The target was the HTH-type transcriptional regulator YceK.

Target sequence: MNIKQQNKKQVLVPMLKALADETRLDIVRTLRDTPGELSCGDIGERMSIAKSTASYHFRTLREAGLISTRKDIRTKYVSLRRDVFDEYLPGFLDSL

Starting nanobody, numbered sequentially along the chain: QVQLQESGGGLVQAGGSLRLSCKASGITFRIQWTTWYRQAPGKERELVALITRSGNKNTVDSVKGRFTISRDNVQNTVYLEMNNLKPEDTAVYYCNAWERKLREDYWGQGTQVTVSS

Predicted complex (target, then binder):
């Protein structure tokens, strides 16, 4: 197993654990279908989930490296790490 | 229910400008996201720009700086201002509204934009 294969093995399980949830898959689908960033508030309203539940899901995805977050004044924005999906989970976004 | 009517399309020369309108009627206060899509012949429908109820705006990179989405809440109308138009912008432009209570999408019938070189 080469170094690239070993690195992929080390990160795949955390990524799959973060994706093993219907709400988080729906968040990923929403981000996949939208260019750029979306506010956490707009995503939470689209998912019809409580703020604490939404924050938990964003944190889980961010800690797995699947999304990026950025704060501007009072608004937190989320974007999909497409580069991470293309490298470690090729074809996954298209299959959702 | 929500009904959408697009207008403002037409034939324009490259470098020209158009403003598309998407007028909403019905239960418009439930609309959460309004999105402009376009579909060129033989291609898949693609998102162009969106505006959320909170006023957040997003545009695809291919039209950033040229297209601007905006909303008039008095007229219940979302606009797409298209500047410096190019032949590759030729498409049928569709307005989409997503409403949060029933989690339903509503579509207009589309308006043709043709940009000649």
């Amino acid at each position: 197993m080469n170094i690239k294969q070993q690195n992929k093995k080390q990160v795949l399980v955390p990524m799959l654990k973060a994706l093993a949830d219907e709400t988080r898959l729906d968040i990923v689908r929403t981000l996949r279908d939208t260019p750029g960033e979306l506010s956490c508030g707009d995503i939470g309203e689209r998912m019809s989930i409580a703020k604490s539940t939404a924050s938990y899901h964003f944190r889980t995805l961010r800690e797995a490296g699947l999304i990026s977050t950025r704060k501007d004044i009072r608004t937190k924005y989320v974007s999909l790490r497409r580069d991470v999906f293309d490298e470690y989970l090729p074809g996954f976004l298209d299959s959702l | 229910q929500v009904q959408l009517q697009e207008s403002g399309g037409g034939l324009v020369q490259a470098g020209g400008s158009l403003r598309l309108s998407c007028k909403a009627s019905g239960i418009t206060f439930r609309i959460q996201w309004t999105t402009w899509y376009r579909q060129a012949p033989g291609k898949e429908r693609e998102l162009v720009a969106l505006i959320t109820r909170s006023g957040n705006k997003n545009t695809v990179d291919s039209v950033k700086g040229r297209f601007t989405i905006s909303r008039d809440n008095v007229q219940n109308t979302v606009y797409l201002e298209m500047n410096n138009l190019k032949p590759e912008d030729t498409a049928v432009y569709y307005c989409n509204a997503w409403e949060r209570k029933l989690r339903e999408d509503y579509w207009g019938q589309g308006t043709q934009v043709t940009v000649s070189s």

All structures and outcomes here were predicted by computation, and none was measured.

Trial 1 introduced Phe29Ser+Arg53Lys+Asn56His+Arg100Tyr, and this variant was predicted to bind worse than the starting design. Binder Asn56, in CDR2, had hydrogen-bonded to target Ser39 and Asp42, while Arg100 in CDR3 only grazed target Glu45. Phe29 in CDR1 and Arg53 in CDR2 had no lasting contacts. The variant could not be placed reliably on the target, and no single substitution could be blamed. The starting design remained the current lead.

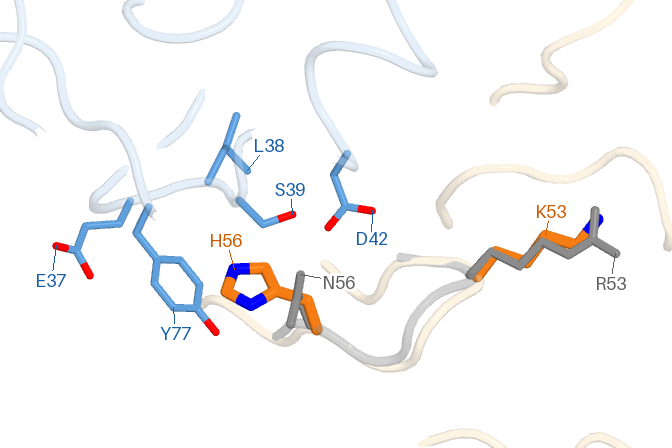
Asn56His and Arg53Lys are overlaid on the earlier pose near target Ser39 and Asp42, with old side chains gray, new ones orange and target residues blue. In every panel, a dashed line is a polar contact in that particular model; the text counts only contacts that most of the models share.

In trial 2, Trp33Lys was predicted to reduce affinity compared with the current lead. This CDR1 tryptophan had rested against target Thr30, Leu38, Asp42 and Arg46, whereas the lysine variant had no dependable pose. Although lysine could in principle pair with an aspartate, its thin, flexible chain probably could not replace the broad surface of the indole ring.

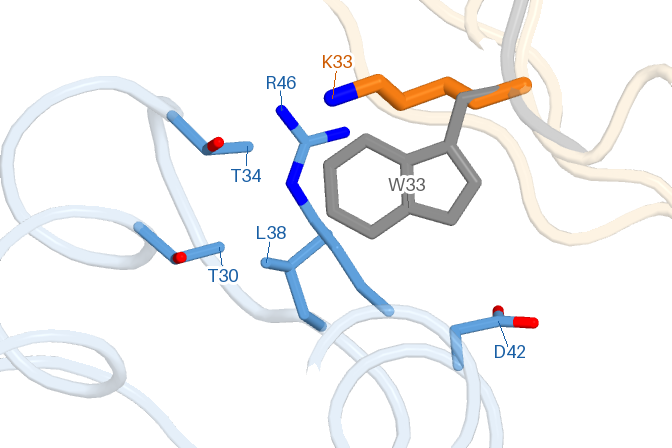
Trp33Lys is overlaid on the earlier pose beside target Thr30, Leu38, Asp42 and Arg46.

Trial 3 tested Arg100Val, and predicted affinity went up. Where the CDR3 arginine had only brushed target Glu45, valine sat against both Glu45 and Ser48. A compact side chain apparently fitted here better than a long, charged one, even beside an acid. Binder Asn56 lost its hydrogen bond to target Ser39, but the variant still became the current lead.

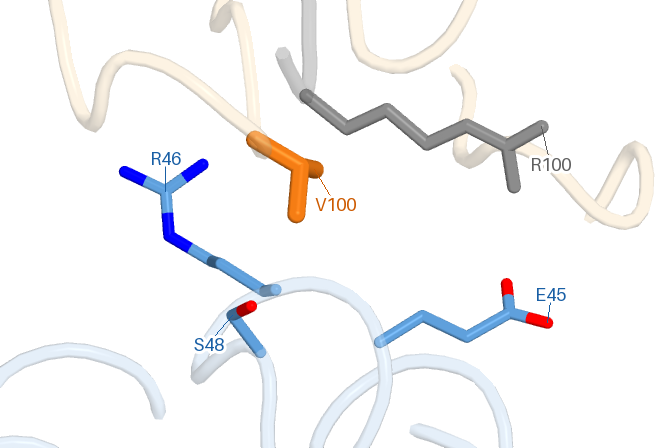
Arg100Val is shown with target Glu45, Arg46 and Ser48.

With Leu50Ile+Asn56Pro+Thr59Ile+Val100Thr applied in trial 4, modelled binding was greatly reduced. In CDR2, Leu50 had touched target Thr34, Asn56 had hydrogen-bonded to target Asp42, and Thr59 had skimmed target Pro35. Binder Val100 had supplied the packing just gained. Proline removes a hydrogen-bond donor and constrains the backbone, which may have mattered, but four changes and no trustworthy pose left the cause open.

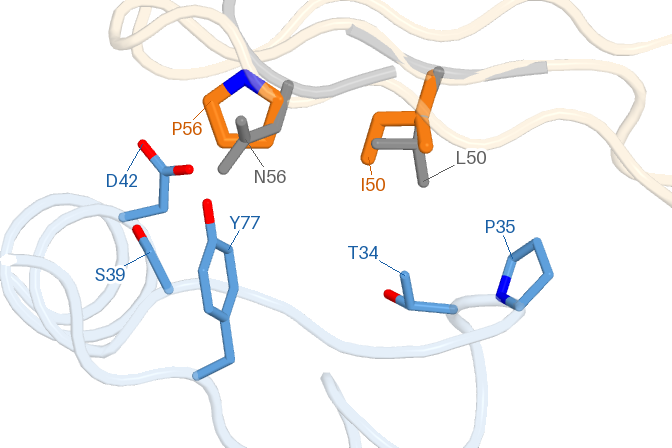
Asn56Pro and Leu50Ile are overlaid on the earlier pose near target Thr34, Pro35 and Asp42.

Ser54Glu, in trial 5, was expected to weaken the complex severely. This CDR2 serine had hydrogen-bonded to target Asp42 through both its backbone and its side chain. No convincing arrangement emerged with glutamate, which likely brought too much bulk and a repelling negative charge next to the aspartate.

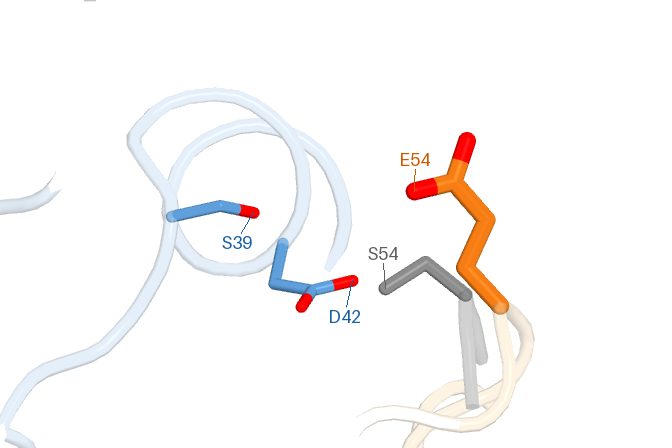
Ser54Glu is overlaid on the earlier pose beside target Ser39 and Asp42.

Trial 6 tried Asn58Lys, and the prediction was favorable. The CDR2 asparagine had touched target Pro35 and hydrogen-bonded to its backbone. Lysine bonded to the backbones of target Pro35 and Glu37 and lay along Thr34 and Leu38, perhaps helped by its longer reach.

The binder also shifted. Its Thr52 and Ser54 traded hydrogen bonds with target Asp42 for bonds with Glu45, its Gln32 met target Arg46, and its framework Leu47 replaced Leu50 against target Thr34. The gain may therefore have reflected the whole rearrangement. Lys58 joined Val100 in the current lead.

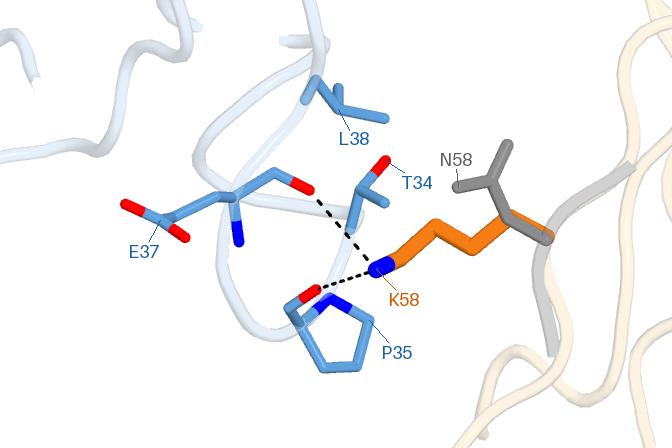
Asn58Lys is shown with target Thr34, Pro35, Glu37 and Leu38, the old binder overlaid on the new pose.

The Asn56His variant of trial 7 was predicted to bind about as well as the current lead. Histidine kept the hydrogen bond to target Asp42 and added some packing against it. The position evidently tolerated another polar donor, but the extra contact brought no clear benefit, and Asn56 stayed.

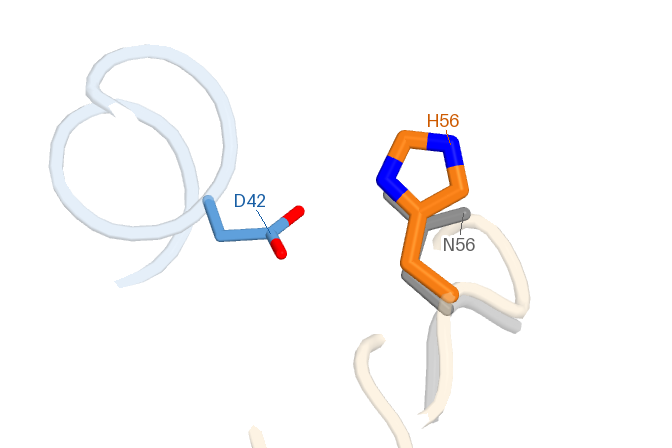
Asn56His is shown beside target Asp42.

In trial 8, Thr52Asn was predicted to reduce affinity sharply. This CDR2 threonine had nestled against target Asp42 while hydrogen-bonding to Glu45. Asparagine can also donate hydrogen bonds, yet the variant found no reliable pose, suggesting that the shape and reach of the side chain mattered as well as its polarity.

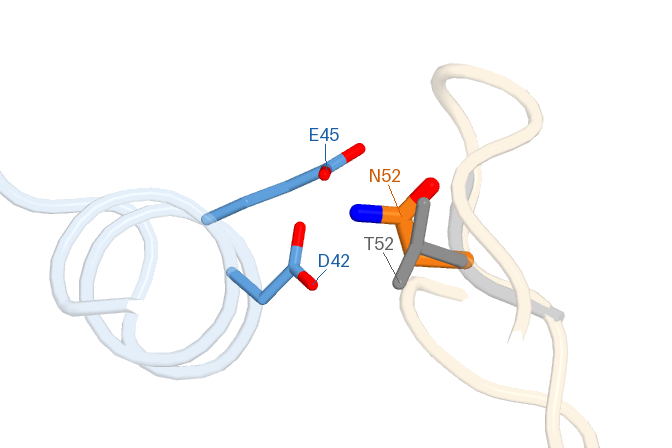
Thr52Asn is overlaid on the earlier pose near target Asp42 and Glu45.

Trial 9 combined Arg53Asn+Ser54Asn+Asn56Tyr+Val100Met, and predicted affinity fell steeply. In the binder, Ser54 and the backbone of Arg53 had hydrogen-bonded to target Glu45, and Asn56 to target Asp42, while Val100 by then lay against target Met47 and Ser48. Larger side chains at three of these positions may have crowded the interface, but the variant's placement was too uncertain to tell.

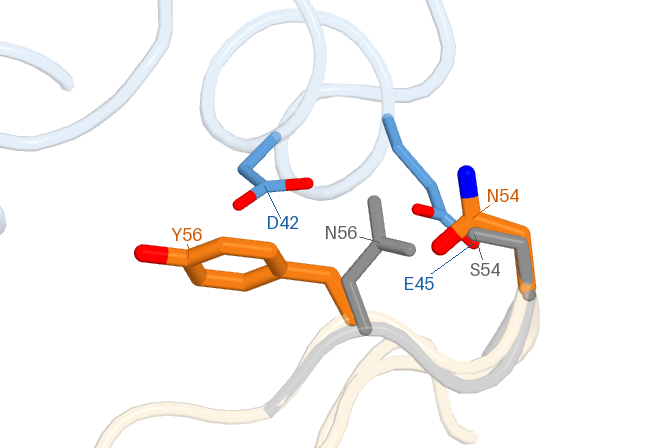
Asn56Tyr and Ser54Asn are overlaid on the earlier pose near target Asp42 and Glu45.

With Thr52Ala applied in trial 10, computed binding was much reduced, and no credible pose remained. Alanine lacks the hydroxyl that had bonded to target Glu45 and offers less surface to Asp42. Since so small a residue is unlikely to clash, the result suggested that threonine had been making a real contribution.

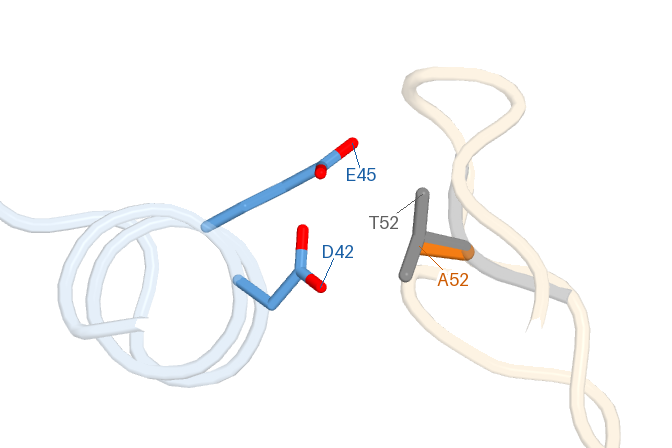
Thr52Ala is overlaid on the earlier pose beside target Asp42 and Glu45.

Thr52Ile, in trial 11, was expected to weaken the complex greatly. Here the variant could be placed: isoleucine pressed against target Asp42 and Glu45, but the hydrogen bond to Glu45 was gone. Isoleucine shares threonine's branched shape while being larger and nonpolar. Together with the asparagine and alanine results, this pointed to a need for a small, well-positioned hydroxyl beside the two acids.

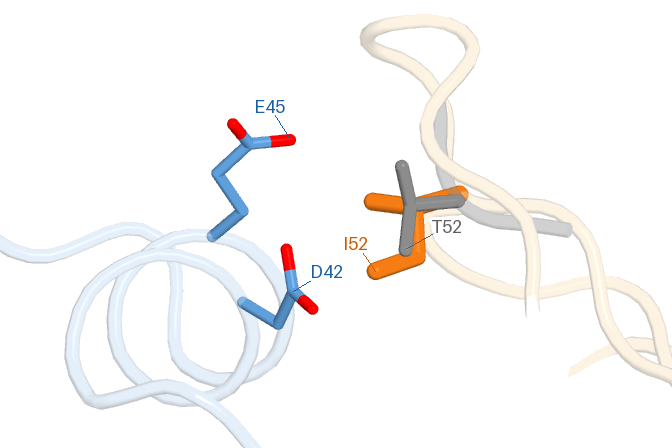
Thr52Ile is shown with target Asp42 and Glu45.

For trial 12, Thr52Ser+Arg53Ile+Ser54Gly+Lys58Asn, the prediction was strongly unfavorable. The substitutions altered the CDR2 stretch bonded to target Glu45, along with the lysine that held the target's Thr34 to Leu38 loop. Keeping a hydroxyl at binder position 52 was not enough in this company, although serine was not tested alone. No new contacts could be assigned with confidence.

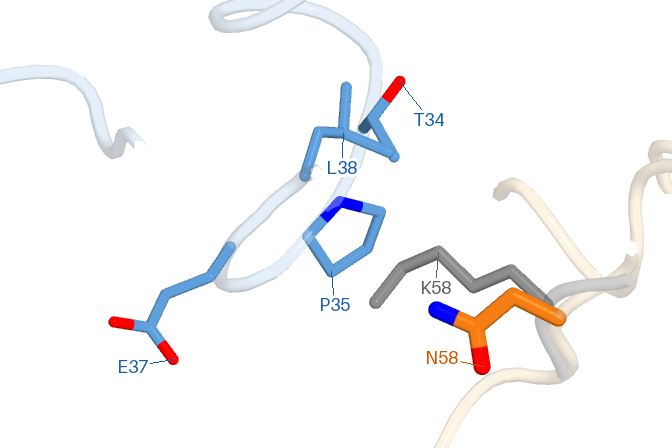
Lys58Asn is overlaid on the earlier pose near target Thr34, Pro35, Glu37 and Leu38.

Trial 13 tested Val100Glu, and predicted affinity dropped a long way. Valine had leaned on target Met47 and Ser48, while the glutamate variant had no well-defined position. A plausible reason was the cost of putting a charge into a packing site, particularly a negative one near target Glu45.

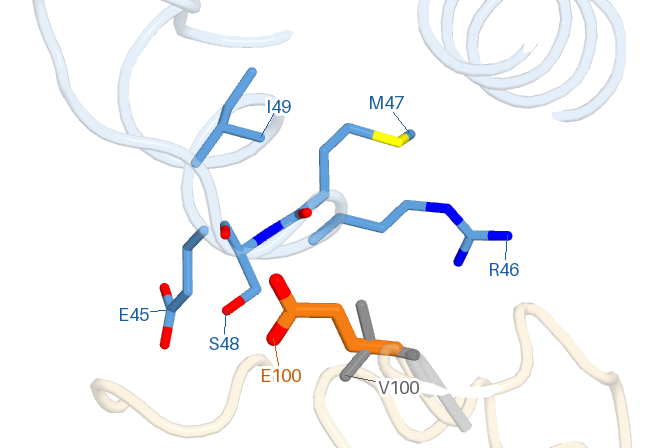
Val100Glu is overlaid on the earlier pose near target Glu45, Met47 and Ser48.

The Gln32Glu+Leu50Asp+Arg53Tyr+Asn56Leu variant of trial 14 was predicted to bind far worse. Gln32 in CDR1 had contacted target Arg46, and binder Leu50 had just reached target Thr34. The binder's Arg53 backbone and Asn56 had bonded to target Glu45 and Asp42, respectively. Adding two acids opposite an already acidic patch may have hurt, though no single substitution was isolated and the pose was unresolved.

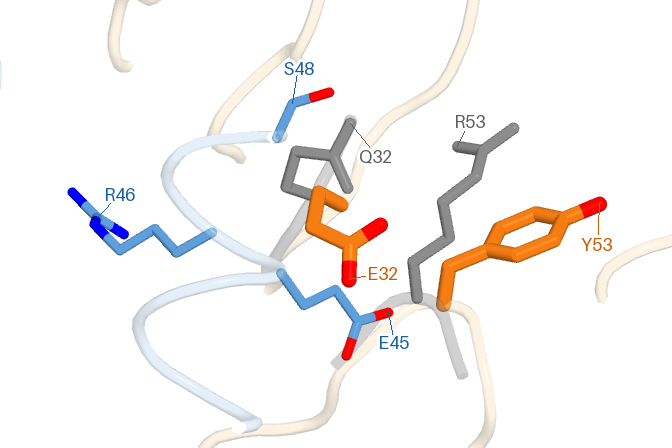
Gln32Glu and Arg53Tyr are overlaid on the earlier pose near target Glu45, Arg46 and Ser48.

In trial 15, Gln32Ser+Arg53Lys+Ser54Arg+Lys58Asn was predicted to reduce affinity relative to the current lead. Binder Arg54 lay across target Gly41, Asp42 and Glu45 and formed a salt bridge with Glu45. However, binder Ser32 made no stable contact, Lys53 hardly reached target Glu45, and Asn58 kept the bonds to the target's loop backbone without lysine's packing.

Elsewhere, binder Thr52 switched its hydrogen bond from target Glu45 to Asp42, and Leu47 left target Thr34. Arg103 in CDR3 exchanged a salt bridge with target Asp26 for a bond to the backbone of target Met47. The new salt bridge apparently did not offset the combined losses.

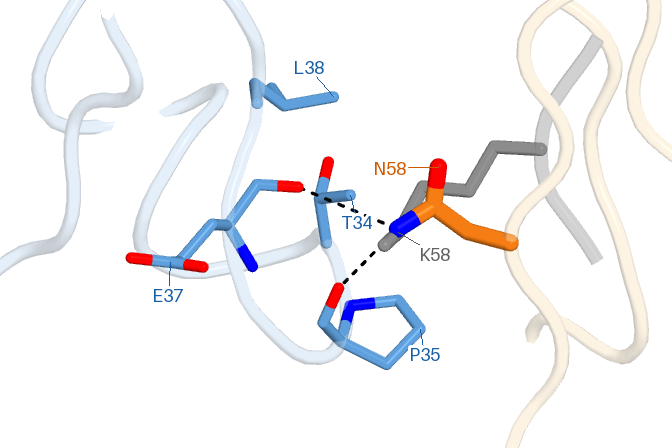
Lys58Asn is shown with target Thr34, Pro35, Glu37 and Leu38.

With Thr52Asn+Arg53Gln+Ser54Gly+Asn56Gly applied in trial 16, modelled binding was heavily reduced, and the binder could not be positioned with confidence. All the replaced residues had hydrogen-bonded to target Asp42 or Glu45. Thr52Asn alone had already caused a large predicted loss, so this result said little about the other substitutions.

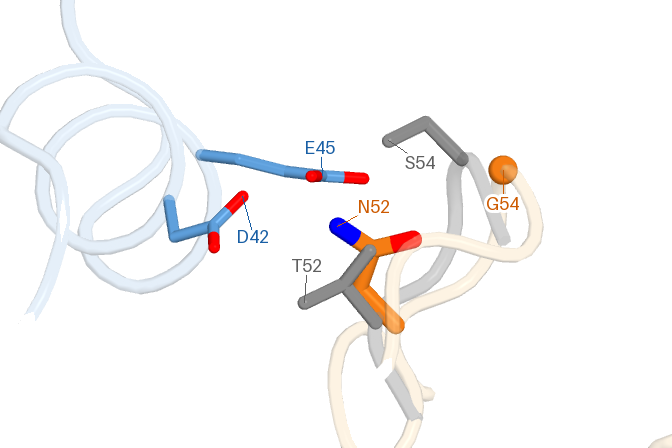
Thr52Asn and Ser54Gly are overlaid on the earlier pose near target Asp42 and Glu45.

Gln32Ser+Asn56Gly+Lys58Asn+Lys101Arg, in trial 17, was expected to strengthen the complex, and it became the current lead. Binder Ser32 and Gly56 gave up the contacts with target Arg46 and Asp42, and CDR3 position 101 had no lasting contact before or after. Binder Asn58 kept the bonds to the backbones of target Pro35 and Glu37 and rested against Thr34 and Pro35.

The pose moved as well. Binder Trp33 gained a hydrogen bond and Arg53 a salt bridge, both with target Glu45, while Thr52 moved its bond from target Glu45 to Asp42. Binder Trp33 lost target Thr30, and Leu47 lost target Thr34. Contacts at the substituted sites did not explain the gain, which may have come from this repositioning and could not be credited to any one substitution.

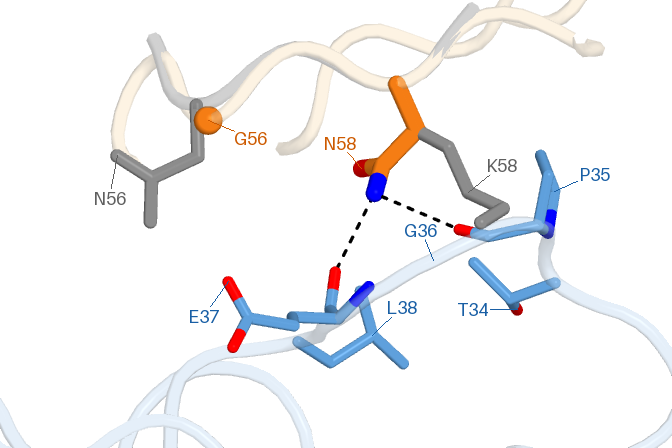
Lys58Asn and Asn56Gly are shown near target Thr34 through Leu38, the old binder overlaid on the new pose.

The trial 17 design was the best overall, predicted to bind far better than the start, with moderate confidence in its modelled interface. It carried Gln32Ser+Asn56Gly+Arg100Val+Lys101Arg, position 58 having returned to asparagine.

Final sequence: QVQLQESGGGLVQAGGSLRLSCKASGITFRISWTTWYRQAPGKERELVALITRSGGKNTVDSVKGRFTISRDNVQNTVYLEMNNLKPEDTAVYYCNAWEVRLREDYWGQGTQVTVSS

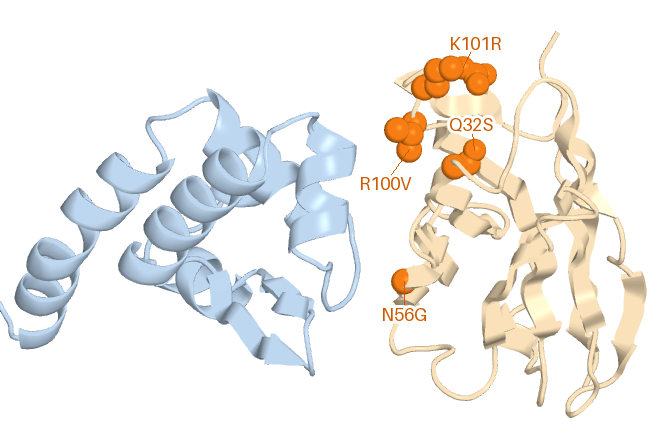
The whole final complex is shown with the target pale blue, the binder pale orange and the side chains that differ from the start as orange spheres.

The predictions favored a binder that met target Asp42 and Glu45 with small hydroxyl side chains, Thr52 and Ser54, supported in the final pose by a positive Arg53. They also favored the broad aromatic Trp33 across target Leu38, Asp42 and Arg46, and a compact, nonpolar Val100 near target Glu45. Binder position 58 suited a donor to the backbones of target Pro35 and Glu37, either lysine or asparagine depending on the accompanying substitutions. Binder Leu47 and Val60 against target Pro35, and Trp98 and Arg103 at target Arg46, completed the interface but were never varied.

The predictions disfavored glutamate at binder positions 54 and 100, lysine in place of Trp33, and every single replacement tried for Thr52. Position 56 was more forgiving, but every combination that altered binder residues 52 to 54 was predicted to bind worse.